# Nanobody contacts with an HNH domain protein

The target is an HNH domain-containing protein from Candidatus Edwardsbacteria, and the sequence shown may be one domain of it. The binding site consists mostly of loops, flanked by helix and strand residues. The binder is a nanobody (VHH).

Target sequence: MFFSEQTLKKAWARAEGKCESTKVVDGRKVPCSRGLHWDKHGMLHEPEGWLARHRVQLANGIIDIAANCEVVCRECHRQATLETG

Starting binder sequence: QVQLQESGGGLVQPGGSLRLSCAASGSIGSAYNIGWYRQAPGKQREPVAISRYFMGPRYAEPVKGRFTISRDNAQNKVYLQMNSLKPEDTAVYYCWLIILETGEESWGQGTQVTVSS

Here is the predicted structure of the unmutated complex.
């Protein structure tokens, strides 16, 4: 199951065109803040591509609200996938 | 596992037309982007036309006004109508799909499009 368009728009408005995840630089967690474009949702082979990620994931169903919808860039998505594996 | 099957490539004269097809099978749900990338000799693979989940289609600048992507949701197919073809459009065209919930991607094997006199 996936977020509604309404939830995606609200999460995007909160994100202000930037990746909302963190990354590690020299042993510290820092905000990623990579620039993104609304137009590039699901376009991970482009510089400003992004995905909507669940903060809390249910086994069956979805919490379809903006607070549960994280706007993330390709690199942060890739890193989380490798870590959870 | 999503599988993608392409067809419709070939040799065509400058100014001609071709229509590419891509059929998607497997567990893809309704929240996905699907479309076409291409790779010309000596160049990196680049996006051409993408049919998006809830937004309108997105086109690369060199193909705007000449190429049209369309989607048959009943059959999980996407089509690329390529008009006014130029030698610069010569490339292997790859169907591409991403499942938006997971970020899982699939690629076709590619179909050659050659535009030459």
């Amino acid at each position: 199951m996936f977020f509604s368009e309404q939830t995606l728009k609200k999460a995007w408005a909160r994100a202000e065109g930037k990746c909302e995840s963190t990354k590690v630089v020299d042993g510290r967690k820092v905000p990623c803040s990579r620039g993104l474009h609304w137009d590039k949702h699901g376009m991970l082979h482009e510089p400003e591509g992004w995905l909507a990620r669940h903060r809390v994931q249910l086994a069956n169903g979805i919490i379809d609200i903006a607070a549960n919808c994280e706007v993330v860039c390709r690199e942060c998505h890739r890193q989380a996938t490798l870590e959870t594996g | 596992q999503v599988q993608l099957q392409e067809s419709g490539g070939g040799l065509v004269q400058p100014g001609g037309s071709l229509r590419l097809s891509c059929a998607a099978s497997g567990s893809i749900g309704s929240a996905y982007n699907i479309g076409w990338y291409r790779q010309a000799p000596g160049k990196q693979r680049e996006p051409v036309a993408i049919s998006r989940y809830f937004m309108g289609p997105r086109y690369a600048e060199p193909v705007k006004g000449r190429f049209t992507i369309s989607r048959d949701n009943a059959q999980n197919k996407v089509y690329l109508q390529m008009n006014s073809l130029k030698p610069e459009d010569t490339a292997v065209y790859y169907c591409w799909l991403i499942i938006l919930e997971t970020g899982e991607e699939s690629w076709g094997q590619g179909t050659q499009v050659t535009v030459s006199s």

Numbering runs sequentially along each chain and follows no antibody scheme. None of these binders has been made or assayed; all structures and outcomes are computed.

At the target's N terminus, F2 offers an aromatic ring to all three binder CDRs. Nearby, target E5 and L8 lie on a helix and form a patch with W38. The target loop from W38 to E46 presents nonpolar side chains, histidines and charged groups to the CDRs and framework. Each variant is made from, and compared with, the best design so far, called the parent sequence.

## CDR2 and CDR3 along the target loops

The first variant is Y53E/I98Q. In the parent sequence, Y53 in CDR2 rests against target F2, and I98 in CDR3 lies on target G42 and L44. With these mutations in place, the binder is predicted to bind far worse. No reliable bound arrangement emerges. Polar side chains probably suit these nonpolar contacts poorly, although the two effects cannot be separated.

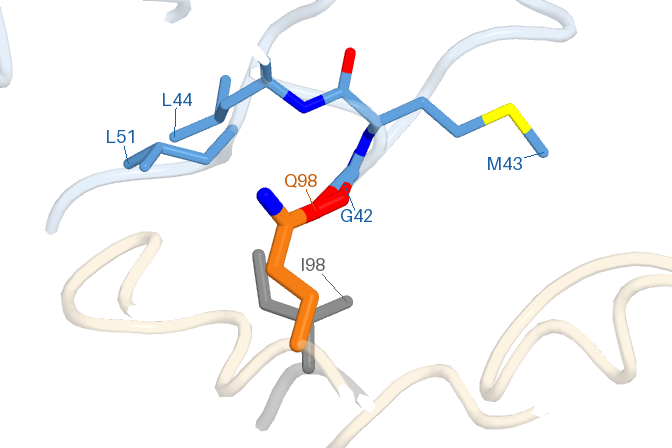
Binder I98Q beside target G42, M43, L44 and L51, with the old side chain in gray, the new one in orange and target residues in blue. These views use one predicted model apiece and draw its polar contacts as dashes; the text goes by what most predictions agree on, which may be fewer bonds.

R52M replaces a CDR2 arginine that forms a salt bridge with target D39 and a hydrogen bond to its backbone. The modelled binder grips the target better, and R52M enters the parent sequence. M52 only grazes target D39, H41 and M43, and binder R58 also loses its salt bridge to target D39. The contacts alone do not explain the gain, but a neutral side chain may be cheaper to shield from water here than a charged one.

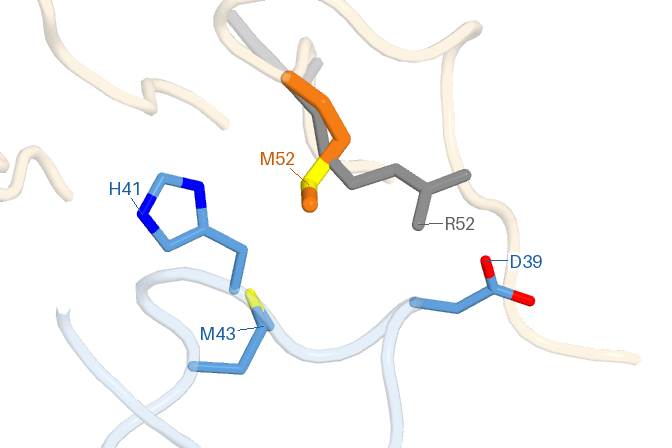
Binder R52M with target D39, H41 and M43.

I50V/L100Y/G103R alters I50 in CDR2, which contacts target M43, and two CDR3 residues: L100, which lies against target F2 and H41, and G103, which skims target L51 and H77. Predicted binding deteriorates sharply. The binder can no longer be placed with confidence. The larger CDR3 side chains may crowd the interface, or the shorter valine may leave a gap.

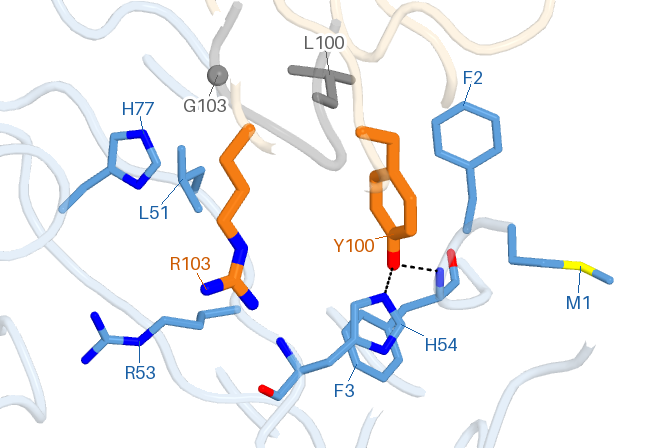
Binder L100Y and G103R among target residues including F2, L51, H54 and H77.

L100I changes only the leucine that contacts target F2 and H41. For computed binding, the mutation is strongly detrimental. I100 keeps target F2 but exchanges H41 for L51, while binder M52 settles on target H41 and binder E101 on target H54. Because the two isomers are similarly hydrophobic, shape probably matters: isoleucine branches closer to the backbone and may fit this space less well.

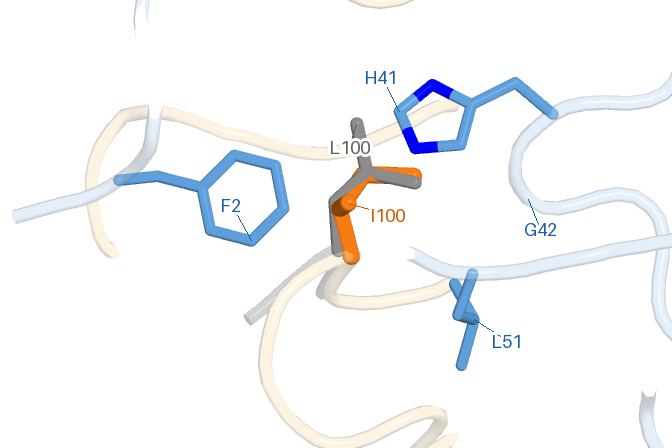
Binder L100I with target F2, H41, G42 and L51.

M52F/R58N/E105Q spans the target's longer loop. Binder M52 lightly touches target D39, H41 and M43, binder R58 pairs with target E46 near the like charge of K40, and E105 in CDR3 rests on and hydrogen-bonds to target H45. In silico, the variant looks like a major downgrade. It has no dependable pose, so lost polar contacts and a rigid ring at position 52 both remain possible causes.

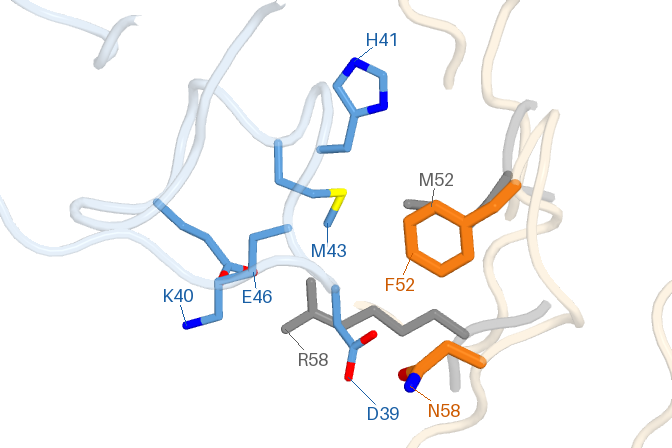
Binder M52F and R58N with target D39, K40, H41, M43 and E46.

## The CDR3 tip and the interface rim

E101A/E104A removes two acidic side chains from CDR3. E101 contacts target F2 and hydrogen-bonds to target Q57, whereas E104 has no persistent partner. Predicted binding improves, and both mutations join the parent sequence. A101 retains target F2 but not Q57, A104 remains free, and binder T102 loses a backbone hydrogen bond to target H77. The gain may reflect less charge repulsion within CDR3 or a lower cost of shedding water, but neither mutation can be credited alone.

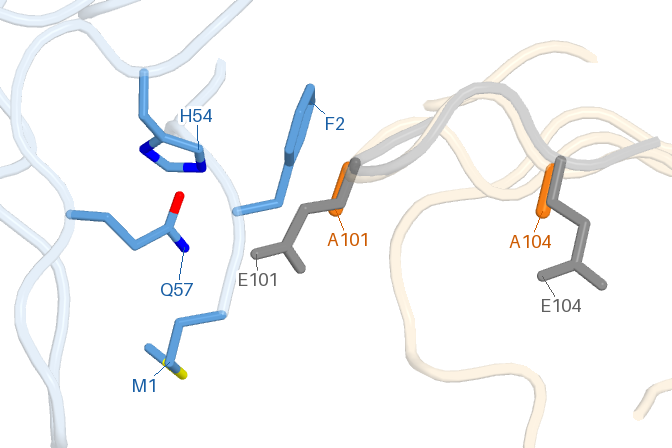
Binder E101A and E104A with target M1, F2, H54 and Q57.

A31G/M52R/A101R changes two alanines that contact target F2, one in CDR1 and one in CDR3, along with M52, which now lies on target M43. With these mutations, the binder is expected to bind worse. G31 loses steady contact, R52 recovers its bonds to target D39, and R101 reaches target H54 and the M1 backbone. Binder Y53 leaves target F2, and binder F54 trades target W38 for F2, S4 and H41. The added polar bonds apparently do not offset the disturbed packing.

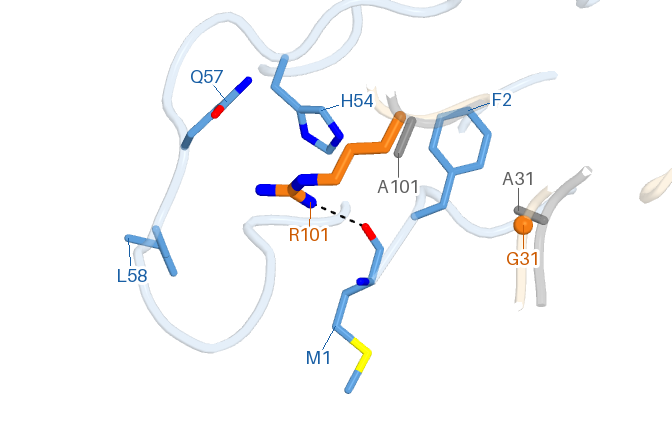
Binder A101R and A31G with target M1, F2, H54, Q57 and L58.

A31S/R58K/T102V involves A31, which touches target F2; R58, which lies against target K40 and pairs with target E46; and T102, which grazes target H77. In the model, this binder grips the target worse. S31 and V102 keep their predecessors' contacts, while K58 moves to lie against target D39 and form a salt bridge with it. These contacts do not identify the cause of the decline.

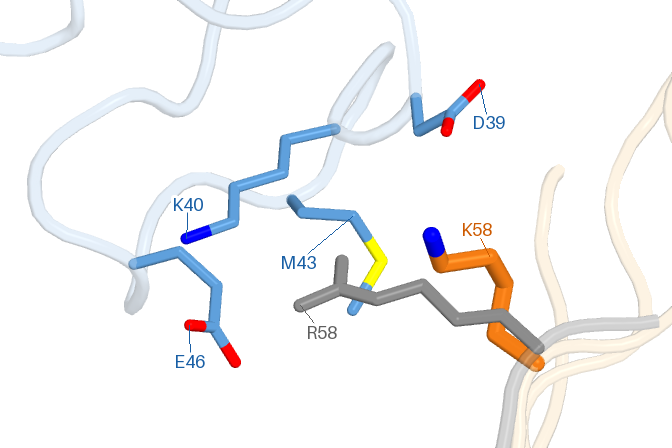
Binder R58K with target D39, K40, M43 and E46.

T102D places a negative charge at the CDR3 position that skims target H77. Predicted binding persists essentially unchanged, and the parent sequence keeps threonine. D102 makes the same marginal contact, suggesting that this side chain contributes little.

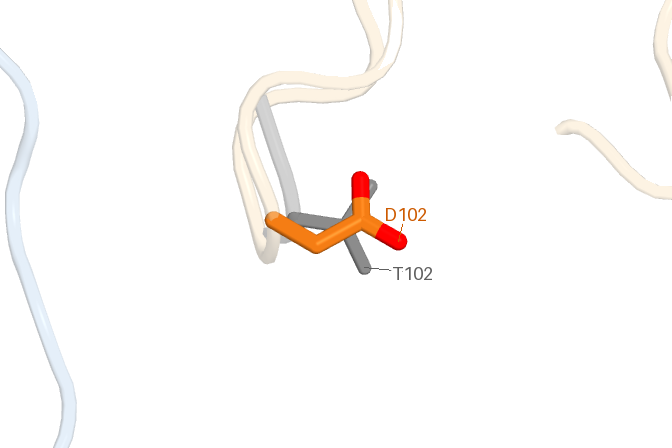
Binder T102D, with no target residue close enough to be drawn.

## The CDR2 face and neighboring loops

Y53K/F54N/G103Q replaces the adjacent aromatics of CDR2 and a CDR3 glycine. Y53 contacts target F2 and L8 and hydrogen-bonds to the target F3 backbone. Binder F54 covers target E5, L8 and W38, and binder G103 brushes target L44, L51 and H77. The combination is predicted to be highly detrimental. No credible complex is obtained, plausibly because losing both rings removes much of the nonpolar packing.

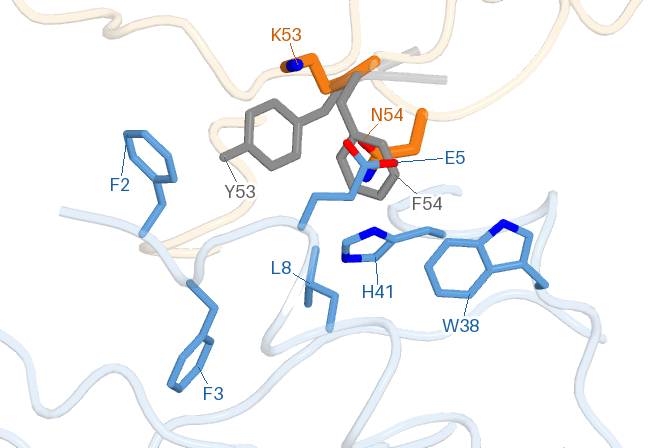
Binder F54N and Y53K with target F2, F3, E5, L8, W38 and H41.

F54D/A101G/T102L again alters the ring on target E5, L8 and W38, together with the alanine on target F2 and the threonine near target H77. Computationally, it looks like a severe downgrade. The binder's placement becomes uncertain. Aspartate is probably a poor match for a nonpolar patch beside a glutamate, although the CDR3 mutations may also contribute.

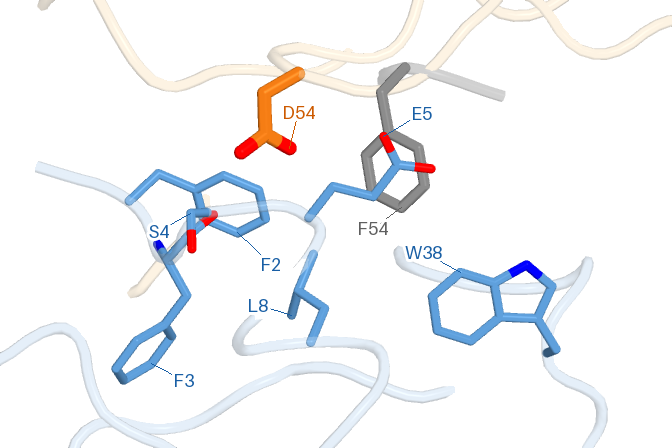
Binder F54D among target residues including E5, L8 and W38.

N33E/R58W changes N33 in CDR1, which hydrogen-bonds to the target H41 backbone, and the arginine beside target K40 and E46. Predicted binding suffers greatly, and no well-defined pose remains. A glutamate side chain lacks asparagine's hydrogen-bond donor and tryptophan cannot form a salt bridge, so either could be responsible.

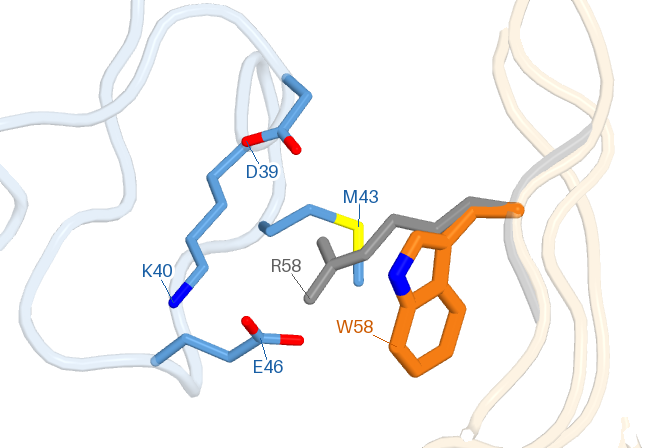
Binder R58W, with the variant overlaid on the earlier design's pose, beside target D39, K40, M43 and E46.

G29S/A31S/R58K combines a mutation at G29, a CDR1 residue without lasting target contact, with mutations of the alanine on target F2 and the arginine paired with target E46. With all three in place, the binder is predicted to bind better, and the variant becomes the parent sequence. S29 has no steady partner, S31 stays on target F2, and K58 forms a salt bridge with target D39.

The earlier A31S/R58K/T102V variant fares worse against the same parent sequence, so the difference lies in gaining S29, keeping T102, or both. Serine may restrain CDR1 more than glycine does, but the contacts do not establish this.

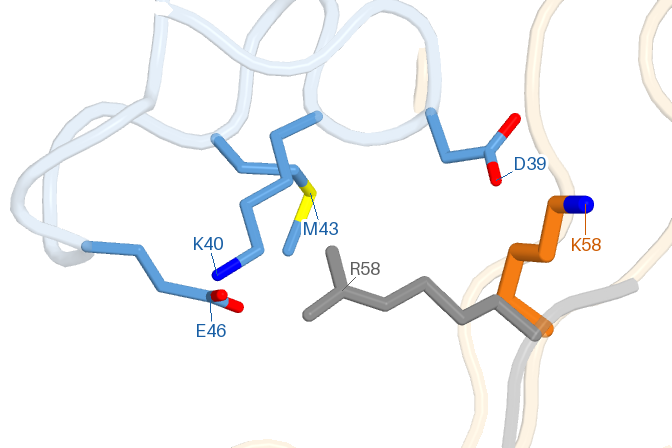
Binder R58K beside target D39, K40, M43 and E46.

## The target's helix patch and N terminus

F54G/G103S removes the ring that covers target E5, L8 and W38 and adds a small side chain near target L44, L51 and H77. The modelled grip is far worse. G54 merely brushes target E5, S103 skims target L51 and H77, and binder framework residue P47 gains contact with target E46. The uncovered patch is the likeliest cause, though F54G is not tested alone.

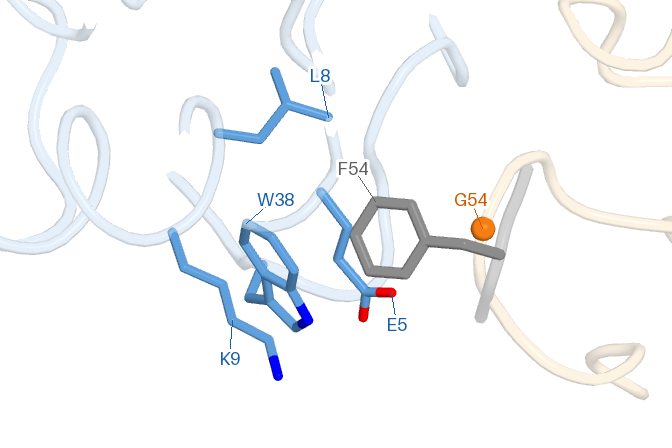
Binder F54G with target E5, L8, K9 and W38.

S31N/F54W enlarges both the serine on target F2 and the ring on target E5, L8 and W38. Computed binding deteriorates steeply. N31 scarcely reaches target F2, while W54 lies on target F2, S4, E5 and L8 and no longer on W38. Binder M55 gains target D39, but binder Y53 loses its contacts with target F2, F3 and L8. Together, the larger residues appear to displace the tyrosine.

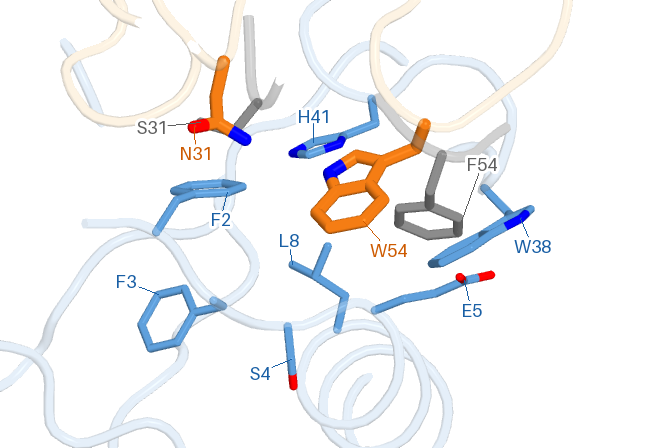
Binder F54W and S31N among target residues including F2, S4, E5, L8 and W38.

L100N/A101W changes the CDR3 leucine on target F2 and H41 and the neighboring alanine on target F2. For predicted binding, the pair is strongly detrimental. N100 retains only target H41, while W101 lies on target M1 and F2 and hydrogen-bonds to the M1 backbone. Binder M55 gains target D39, and binder T102 regains its backbone hydrogen bond to target H77. As with L100I, losing leucine's fit may outweigh the added contacts, though the bulky tryptophan could share the blame.

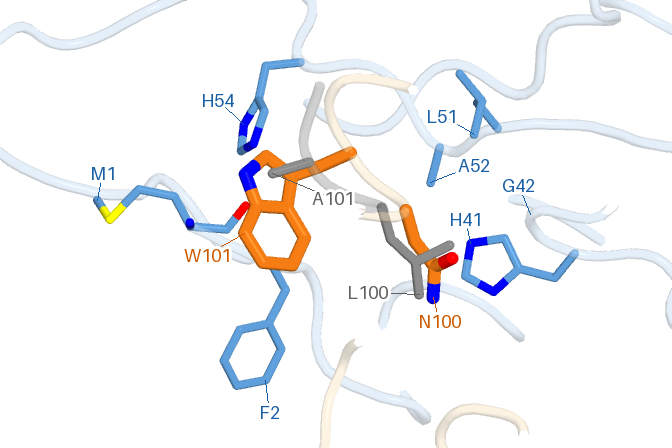
Binder L100N and A101W among target residues including M1, F2 and H41.

F54W alone enlarges the ring on target E5, L8 and W38. In silico, it looks like a downgrade. W54 keeps all three contacts and adds a hydrogen bond to target H41, and binder M55 gains target D39. The contacts do not explain the loss, but the patch may fit phenylalanine more comfortably. The steeper decline of S31N/F54W suggests that N31 adds a penalty in this background.

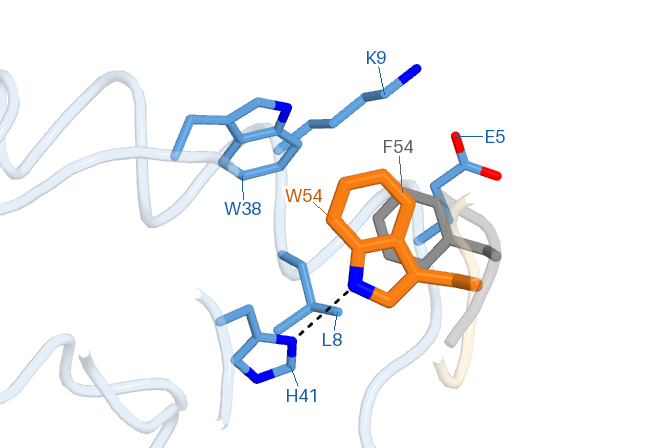
Binder F54W with target E5, L8, K9, W38 and H41.

S29G/M55L restores glycine at a CDR1 position with no steady target contact and replaces the CDR2 methionine on target W38. Predicted binding suffers heavily. G29 remains free, and L55 contacts target W38 and D39. Binder N33 gains a hydrogen bond to the target G42 backbone, binder M52 meets target M43, and binder F54 reaches target F2. Binder Y53, however, loses target F2, F3 and L8. A looser CDR1 or the branched leucine may shift the interface at the tyrosine's expense.

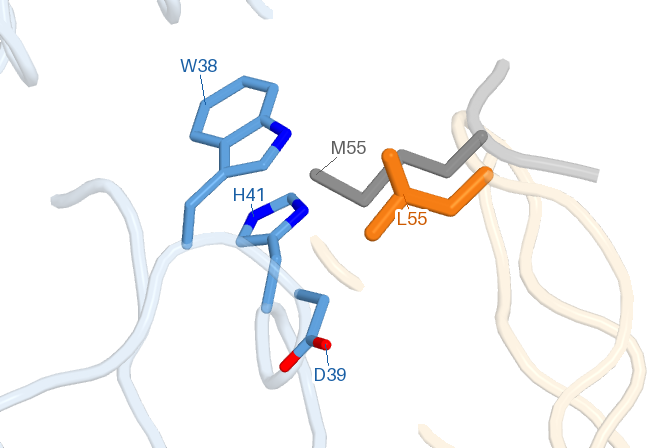
Binder M55L with target W38, D39 and H41.

S31T adds a methyl group to the CDR1 serine that contacts target F2. With this mutation, the binder is expected to bind about the same, and the parent sequence keeps serine. T31 holds the same contact, so the methyl group seems to be accommodated without benefit.

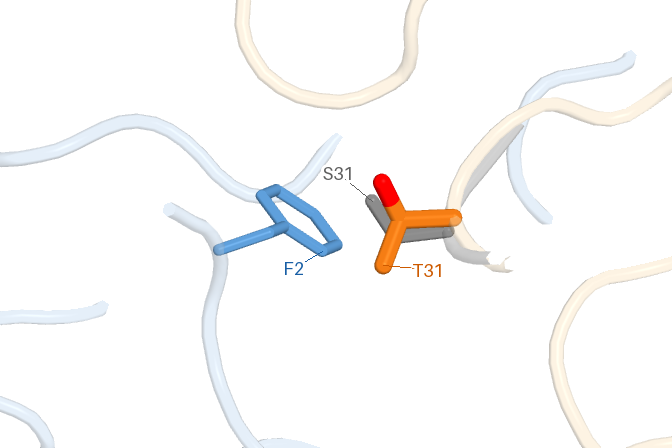
Binder S31T with target F2.

## The interface as a whole

The best design carries G29S/A31S/R52M/R58K/E101A/E104A. Its interface is modelled with confidence, and it is predicted to bind far better than the starting design.

Final binder sequence: QVQLQESGGGLVQPGGSLRLSCAASGSISSSYNIGWYRQAPGKQREPVAISMYFMGPKYAEPVKGRFTISRDNAQNKVYLQMNSLKPEDTAVYYCWLIILATGAESWGQGTQVTVSS

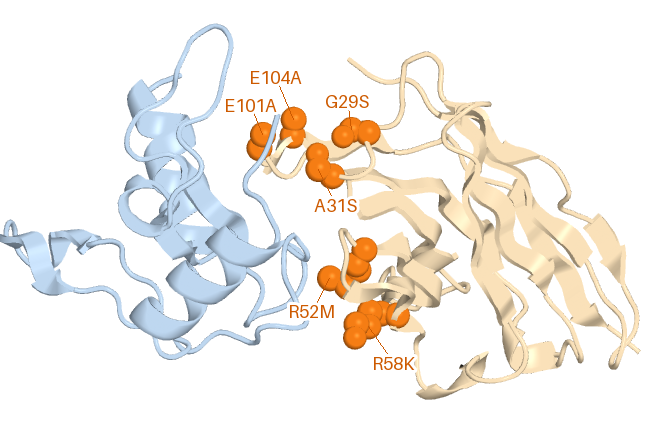
The whole final complex, with the target in pale blue, the binder in pale orange and side chains that differ from the start as orange spheres.

The predictions favor closely fitted, largely nonpolar packing. Binder F54 covers target E5, L8 and W38, and binder L100 lies against target F2 and H41. Even a conservative single mutation at either position lowers predicted binding. Binder Y53 and small residues at positions 31 and 101 complete the packing around target F2, with serine and threonine about equally suitable at 31.

Along the longer target loop, the predictions favor methionine over arginine at binder position 52. The best design also has nonpolar I50, M55 and I98, hydrogen bonds from N33 and E105, and K58 paired with target D39, although the evidence for these comes only from combined mutations. Binder W96 and W107 contact target M43 and H45, respectively, and are untested.

The predictions also favor a CDR3 with alanines in place of the glutamates at 101 and 104, and possibly serine at binder position 29. They disfavor resizing F54, reshaping L100, displacing Y53, and gaining hydrogen bonds or salt bridges at the cost of packing around target F2 and W38.